# Designing a minibinder for a HEPN domain-containing protein from Alphaproteobacteria

Target sequence: MAFEREIHAVGHHLQTQVHGLAEGQKDAYARSAFNRYYYSVFLKSRELFRALNPSWSKTPHADYPLILRGDVRKQLKKGWTRARKGGDGQLMRDAEAALRAVEALSGLLEKAYAIRVVADYEPEEVVDFSGGDRFSLKEVEITSAHAWRSQCDTFCSEIHSVWIQVNV

Starting binder: MSEILKKFIKNPEKRKFYESLSEEEMFELGRKNQEKLVAKFKTEEAKKEFYKILAKGDYPQLTPEEKEKYLNQ

This is the structural model for those sequences.
């Protein structure tokens, strides 16, 4: 079941309503859209962790980048080394892409976590609606947050496909 | 926490507080703050419409009873 897709769809629905709303409603919709996009990528990333190592699915949200930059990166590097020594050029290239995806996903999750904290708990940080149909919070555009799920899908696929080949 | 959280949340006591919360505690705090935002809506119809949208996604910010109520509108 693709719960993260349903979450993303709700986020997008909220996002698309904002410009047509009464002034007093815009803030709740905008912040909730950022919140939904955050949960979408968190759930997708948890599915990745469950596939890599079931015990990692219990990791607190704030620690997902630590697992990625730690144990996940370490195992992918070992896989890269084995591919290099075995002359498997395609697996080497795929492992290099997976290592880049680990760093990119870690950064994405860190930003998504931080903006969710602002959206949910920092009402003094004002949503900027001056961009017509778009809006931003702490200079993070809602269109960037909308793109997080697709980026996360790509990174998770790149990581997982190499992980299963290196048998870690 | 990461350098990015420092960029977004400048008060170190707030950062430490948020980093200490369980997922359940973060959800409940978020629910309380969402209620404050929704209180600014001028009509009950506007509130109902907002929560109807949220209910489509099955979210921890609505109780099962609230979801059933809004989905049957």
């Amino acid at each position: 079941m693709a719960f993260e897709r349903e979450i993303h769809a709700v986020g997008h629905h909220l996002q698309t309503q904002v410009h047509g709303l009464a002034e007093g409603q815009k803030d709740a919709y905008a912040r909730s859209a950022f919140n939904r996009y955050y949960y979408s990528v968190f759930l997708k990333s948890r599915e990745l962790f469950r596939a890599l190592n079931p015990s990692w699915s219990k990791t607190p949200h704030a620690d997902y980048p630590l697992i990625l930059r730690g144990d996940v990166r370490k195992q992918l590097k070992k896989g890269w080394t084995r591919a290099r020594k075995g002359g498997d050029g395609q697996l080497m290239r795929d492992a290099e892409a997976a290592l880049r995806a680990v760093e990119a996903l870690s950064g994405l999750l860190e930003k998504a976590y931080a903006i969710r904290v602002v959206a949910d708990y920092e009402p003094e940080e004002v949503v900027d609606f001056s961009g017509g149909d778009r809006f931003s919070l702490k200079e993070v555009e809602i269109t960037s947050a909308h793109a997080w799920r697709s980026q996360c899908d790509t990174f998770c696929s790149e990581i997982h496909s190499v992980w299963i080949q290196v048998n870690v | 926490m990461s350098e990015i959280l420092k960029k977004f949340i400048k008060n170190p006591e707030k950062r430490k507080f948020y980093e200490s919360l369980s997922e359940e505690e973060m959800f409940e705090l978020g629910r309380k703050n969402q209620e404050k935002l929704v209180a600014k809506f001028k009509t009950e119809e506007a509130k109902k419409e907002f929560y109807k949208i949220l209910a489509k996604g099955d979210y921890p910010q609505l109780t099962p009873e609230e979801k059933e109520k809004y989905l049957n509108q």

Nothing here is measured in a laboratory: all structures and binding effects are computational predictions.

## Binder helix 1 and the C-terminal loop

Imagine a mutant that differs from the starting binder only by L5F and Y59F. How does its affinity compare?

Prediction: It is higher, so this mutant becomes the current lead. In binder helix 1, L5 touches only target A114, while the broader F5 ring also covers target Y113 and V117. In the loop, binder Y59 rests against target I7 and R36, whereas F59 only grazes R36. The wider nonpolar contact at position 5 may help, but the two effects cannot be separated.

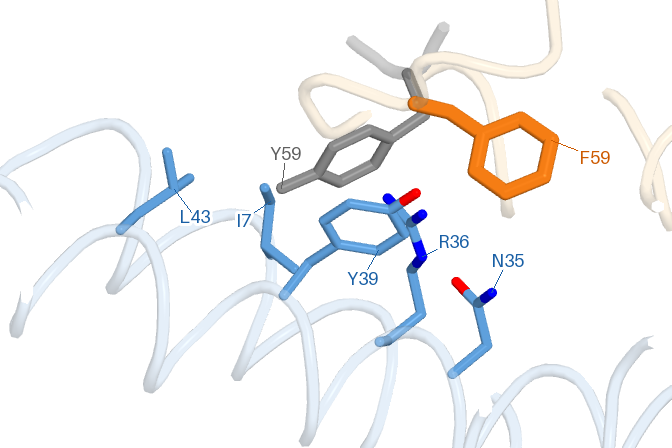
Y59F near target I7, N35 and R36, with the old side chain gray, the new one orange and target residues blue. In every panel, a dashed line is a polar contact in that particular model; some don't hold up in repeat predictions, and the text doesn't count them.

Does F8Y help or harm binding?

Prediction: Neither, really, and the current lead stays. In helix 1, binder F8 lies against target K111, A114, I115, V118, K138 and V140. Tyrosine keeps all but V118, suggesting that either ring suits this largely nonpolar surface.

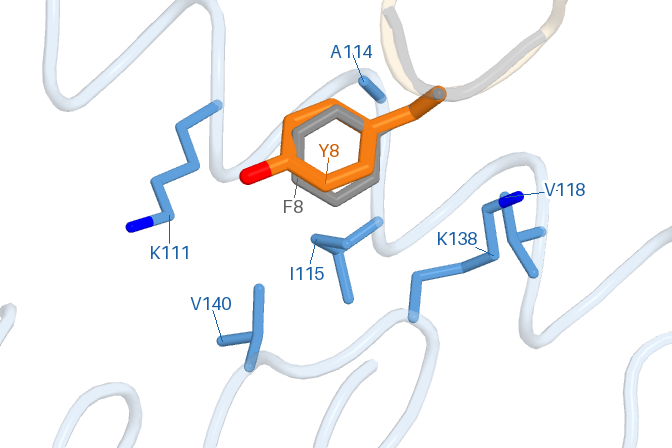
F8Y beside target K111, A114, I115, V118, K138 and V140.

Does combining F5Y, F59Y and Q61H compromise binding?

Prediction: No, it is an improvement, and all three mutations enter the current lead. Binder Y5 keeps the ring contacts with target Y113 and A114 but loses V117. Binder Y59 settles against target N35 and R36. Nearby in the loop, binder Q61 only brushes target N35, whereas H61 lies against target D120, a plausible partner for its polar ring. No single mutation can take the credit.

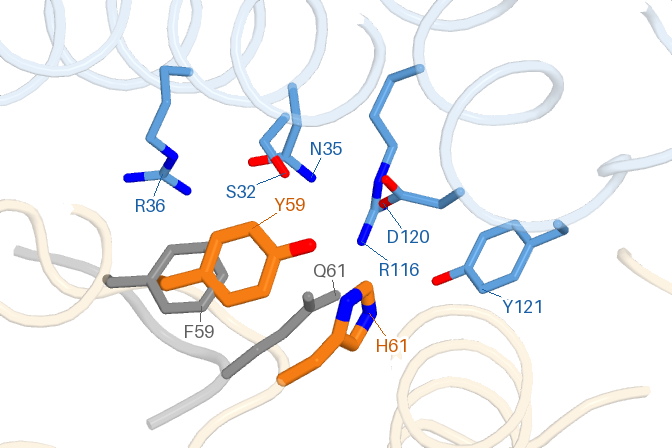
F59Y and Q61H near target N35, R36 and D120.

## Around binder positions 41 and 9

If an F41N mutant were built, would it beat the current lead?

Prediction: Probably not; it falls far short. From the loop after helix 3, binder F41 spans target Q25, A28 and Y29. The small, polar asparagine reaches only Q25. Uncovering the target's alanine and tyrosine probably removes important hydrophobic packing.

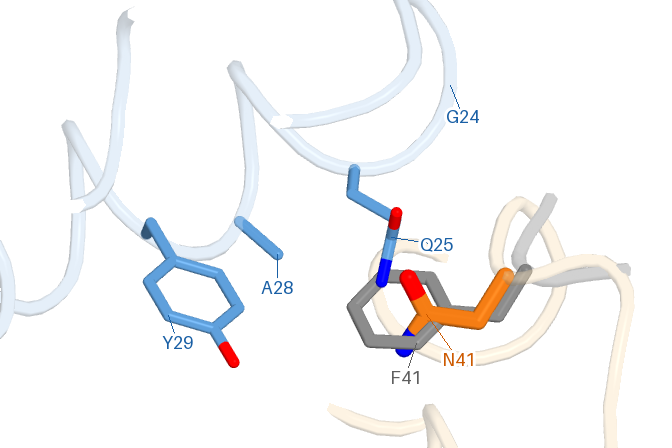
F41N beside target G24, Q25, A28 and Y29.

Are I9Y, A46S and L54S together a good or bad idea for binding?

Prediction: A bad idea; binding drops sharply. Just past helix 1, binder I9 touches target V117, and Y9 adds A114. In helix 4, binder position 46 only skims target Q25 as either residue. Binder L54 lightly touches target L14 and S32, while S54 makes a backbone hydrogen bond with target R36. The binder shifts, and its Y5 loses target Y113 and A114. The new contacts apparently fail to compensate, though the responsible mutation is unclear.

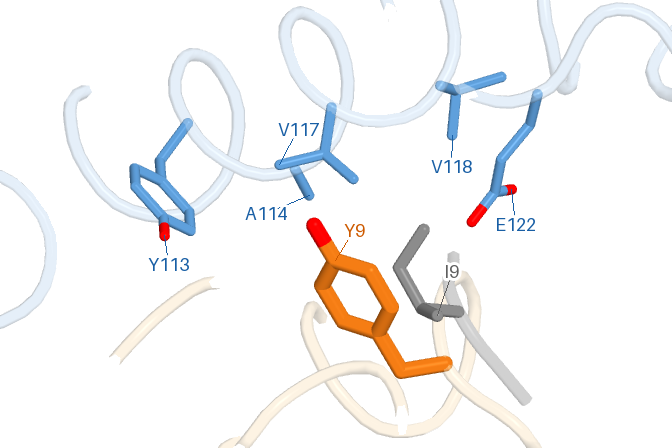
I9Y near target Y113, A114 and V117.

Consider F8Y again, now on the lead carrying Y5 and H61. How does its affinity compare?

Prediction: It is roughly unchanged, and F8 stays. Both binder rings contact target K111, A114, I115, K138 and V140. In both backgrounds, the hydroxyl seems tolerated but unrewarded.

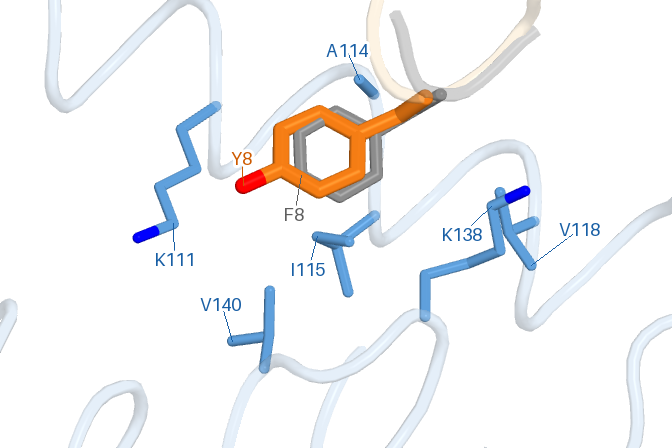
F8Y among target K111, A114, I115, K138 and V140.

Does pairing I9R with M26W help or harm binding?

Prediction: It harms binding. Binder I9 rests on target V117, but R9 finds no stable partner, and binder Y5 loses target A114. In helix 3, binder W26 touches target Y121 just as methionine does. A charged side chain may suit the valine poorly, although the bulky tryptophan could also contribute.

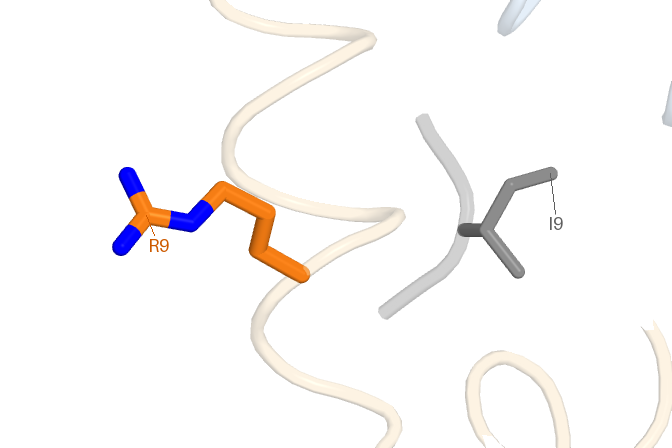
I9R, with the old binder superimposed on the new pose and no target residue close enough to draw.

## Binder helices 2 and 4 and the C-terminal loop

Does the combination of Y18H, F50D and Y59Q compromise binding?

Prediction: Yes, severely, and the mutant has no reliable bound arrangement. In the current lead, binder Y18 of helix 2 contacts target V117, Y121 and E122, hydrogen bonding to the glutamate. Binder F50 of helix 4 covers target L14, A28, Y29 and S32, while binder Y59 meets target N35 and R36. Burying aspartate in the largely nonpolar F50 site is likely costly, but all three replacements shrink aromatic side chains, so the blame cannot be assigned.

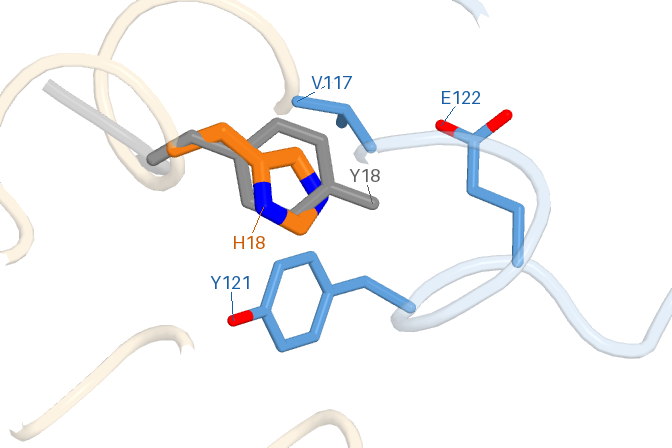
Y18H near target V117, Y121 and E122, with the mutant superimposed on the earlier design's pose.

Would a mutant with K14R and P60D outdo the current lead?

Prediction: Probably not; it falls short. In helix 2, binder K14 forms salt bridges with target E122 and E124. Arginine keeps only the E122 bridge and adds a hydrogen bond to the backbone of target Y121. In the loop, binder D60 retains proline's contact with target Y39 and adds a hydrogen bond to it. The lost charge pair or the loss of proline's rigidity may outweigh these gains.

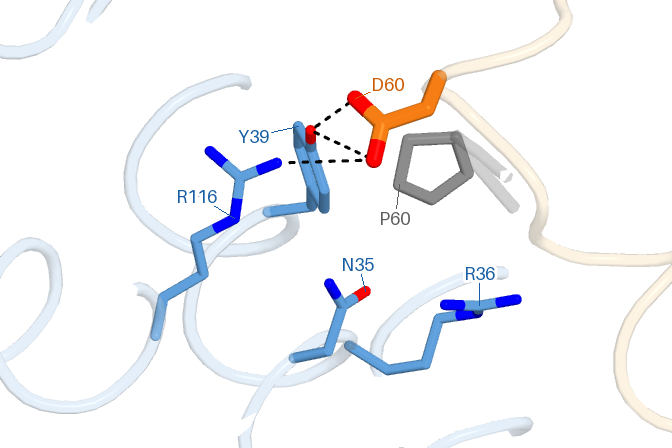
P60D near target N35, R36, Y39 and R116.

## Along binder helix 3

Is K40P a good or bad idea for binding?

Prediction: Neither, really. Binding holds steady and the current lead stays. At the end of helix 3, binder position 40 touches target G24 as either lysine or proline, although binder L37 loses target D27 in the mutant. Proline often disrupts helices, but may be tolerated so near the end.

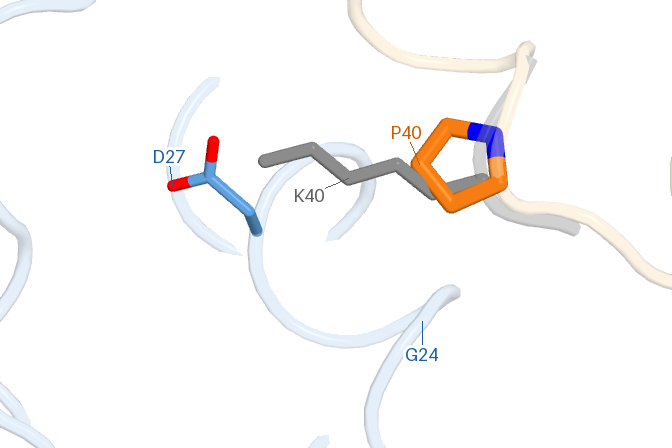
K40P beside target G24 and D27.

Imagine a mutant with K40S, F41R and D58G. How does its affinity compare with the current lead's?

Prediction: It is much lower, and no trustworthy complex emerges. In the lead, binder K40 touches target G24, binder F41 covers target Q25, A28 and Y29, and binder D58 meets target F3 from a loop. Since F41N alone is so damaging, losing that ring is the likeliest cause, though the other mutations may contribute.

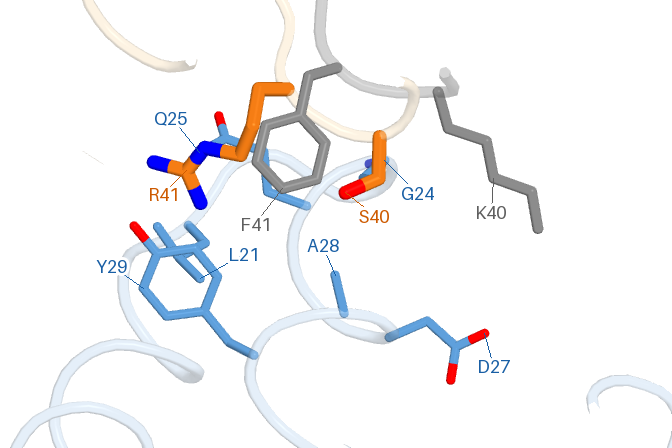
F41R and K40S near target G24, Q25, A28 and Y29, with the mutant superimposed on the earlier design's pose.

Does L29A help or harm binding?

Prediction: It harms binding. Binder position 29 still touches target Y121, but alanine offers the ring less nonpolar surface than leucine. Binder N33 also loses its hydrogen bond to the backbone of target Y121, and binder L37 loses target R31. Leucine may therefore help seat helix 3.

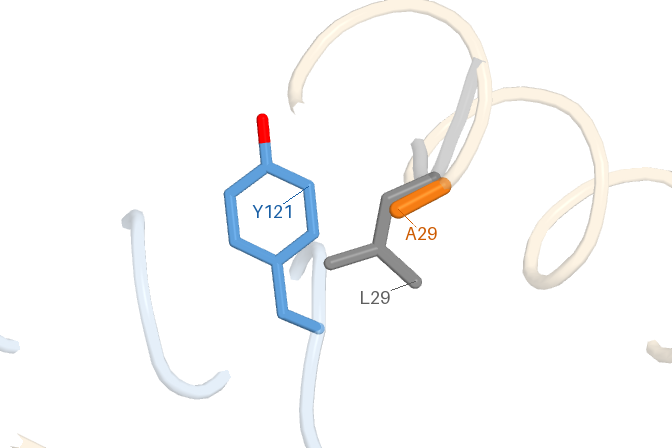
L29A beside target Y121.

Does K40G compromise binding?

Prediction: No, it about matches the current lead, which is kept. Binder G40 has only a faint contact with target G24, which binder F41 now reaches. Together with K40P, this suggests that the lysine side chain contributes little.

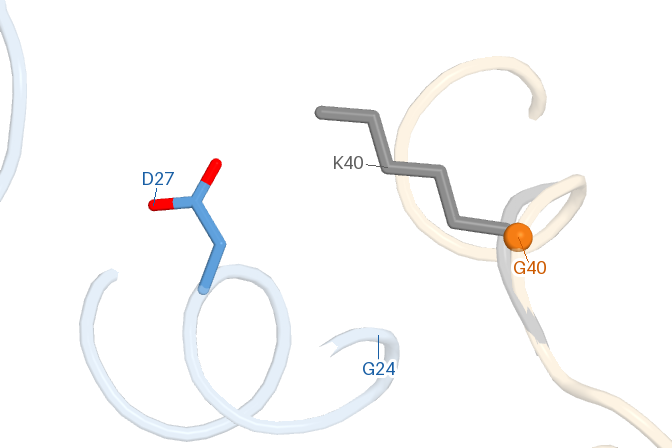
K40G beside target G24 and D27.

## The target's Y121 and S32 regions

Would a mutant with Y18D, L29F and L54I beat the current lead?

Prediction: Probably not; it binds less well. Binder D18 gives up the tyrosine's contacts with target V117, Y121 and E122, and hydrogen bonds to target Y113 instead. Binder F29 still meets target Y121, and binder I54 sits more firmly on target L14 than leucine does. Binder K14 loses both salt bridges. An acid near the target's glutamates is a plausible culprit, but its effect is not isolated.

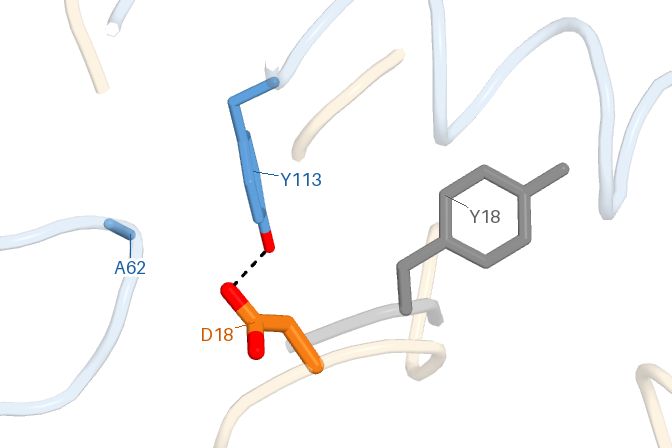
Y18D near target A62 and Y113, with the old binder superimposed on the new pose.

Is Y59F on its own a good or bad idea for binding?

Prediction: A good idea; affinity rises, and this mutant becomes the current lead. Binder F59 keeps the tyrosine's contacts with target N35 and R36 and adds S32, though binder P60 loses target Y39. Without a hydroxyl, the ring may fit more closely in this background. The earlier gain with F59Y may thus have come from the mutations accompanying it.

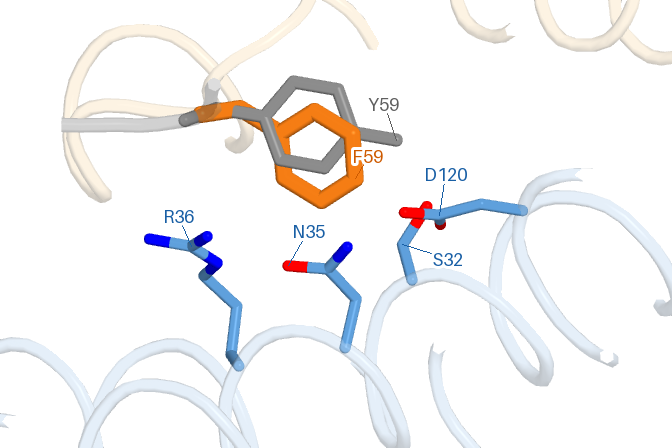
Y59F beside target S32, N35, R36 and D120.

## What the target wants

The best design carries L5Y, Y59F and Q61H and is predicted to bind far better than the starting binder.

Final sequence: MSEIYKKFIKNPEKRKFYESLSEEEMFELGRKNQEKLVAKFKTEEAKKEFYKILAKGDFPHLTPEEKEKYLNQ

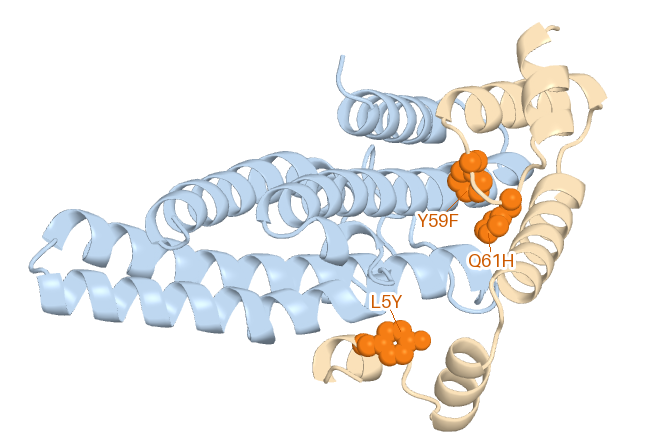
The final complex, with the target pale blue, the binder pale orange and side chains that differ from the start as orange spheres.

The predictions favor aromatic side chains across the target's helices. Binder position 5 suits a ring over target Y113 and A114, and position 8 accepts phenylalanine or tyrosine against target I115 and V140. Binder F41 and F50 cover target A28 and Y29, with the clearest evidence for F41. At binder position 59, phenylalanine is preferred to tyrosine when compared directly.

Around target Y121, the predictions favor leucine over alanine at binder position 29. Less certainly, because they are tested only in combinations, they support binder I9 against target V117, binder Y18 and K14 by the target's glutamates, and binder H61 against target D120. Binder position 40 tolerates lysine, proline or glycine.

The main things to avoid are shrinking the nonpolar side chains that cover the target and replacing them with polar or charged ones. In these predictions, an added hydrogen bond does not make up for lost packing or a lost salt bridge.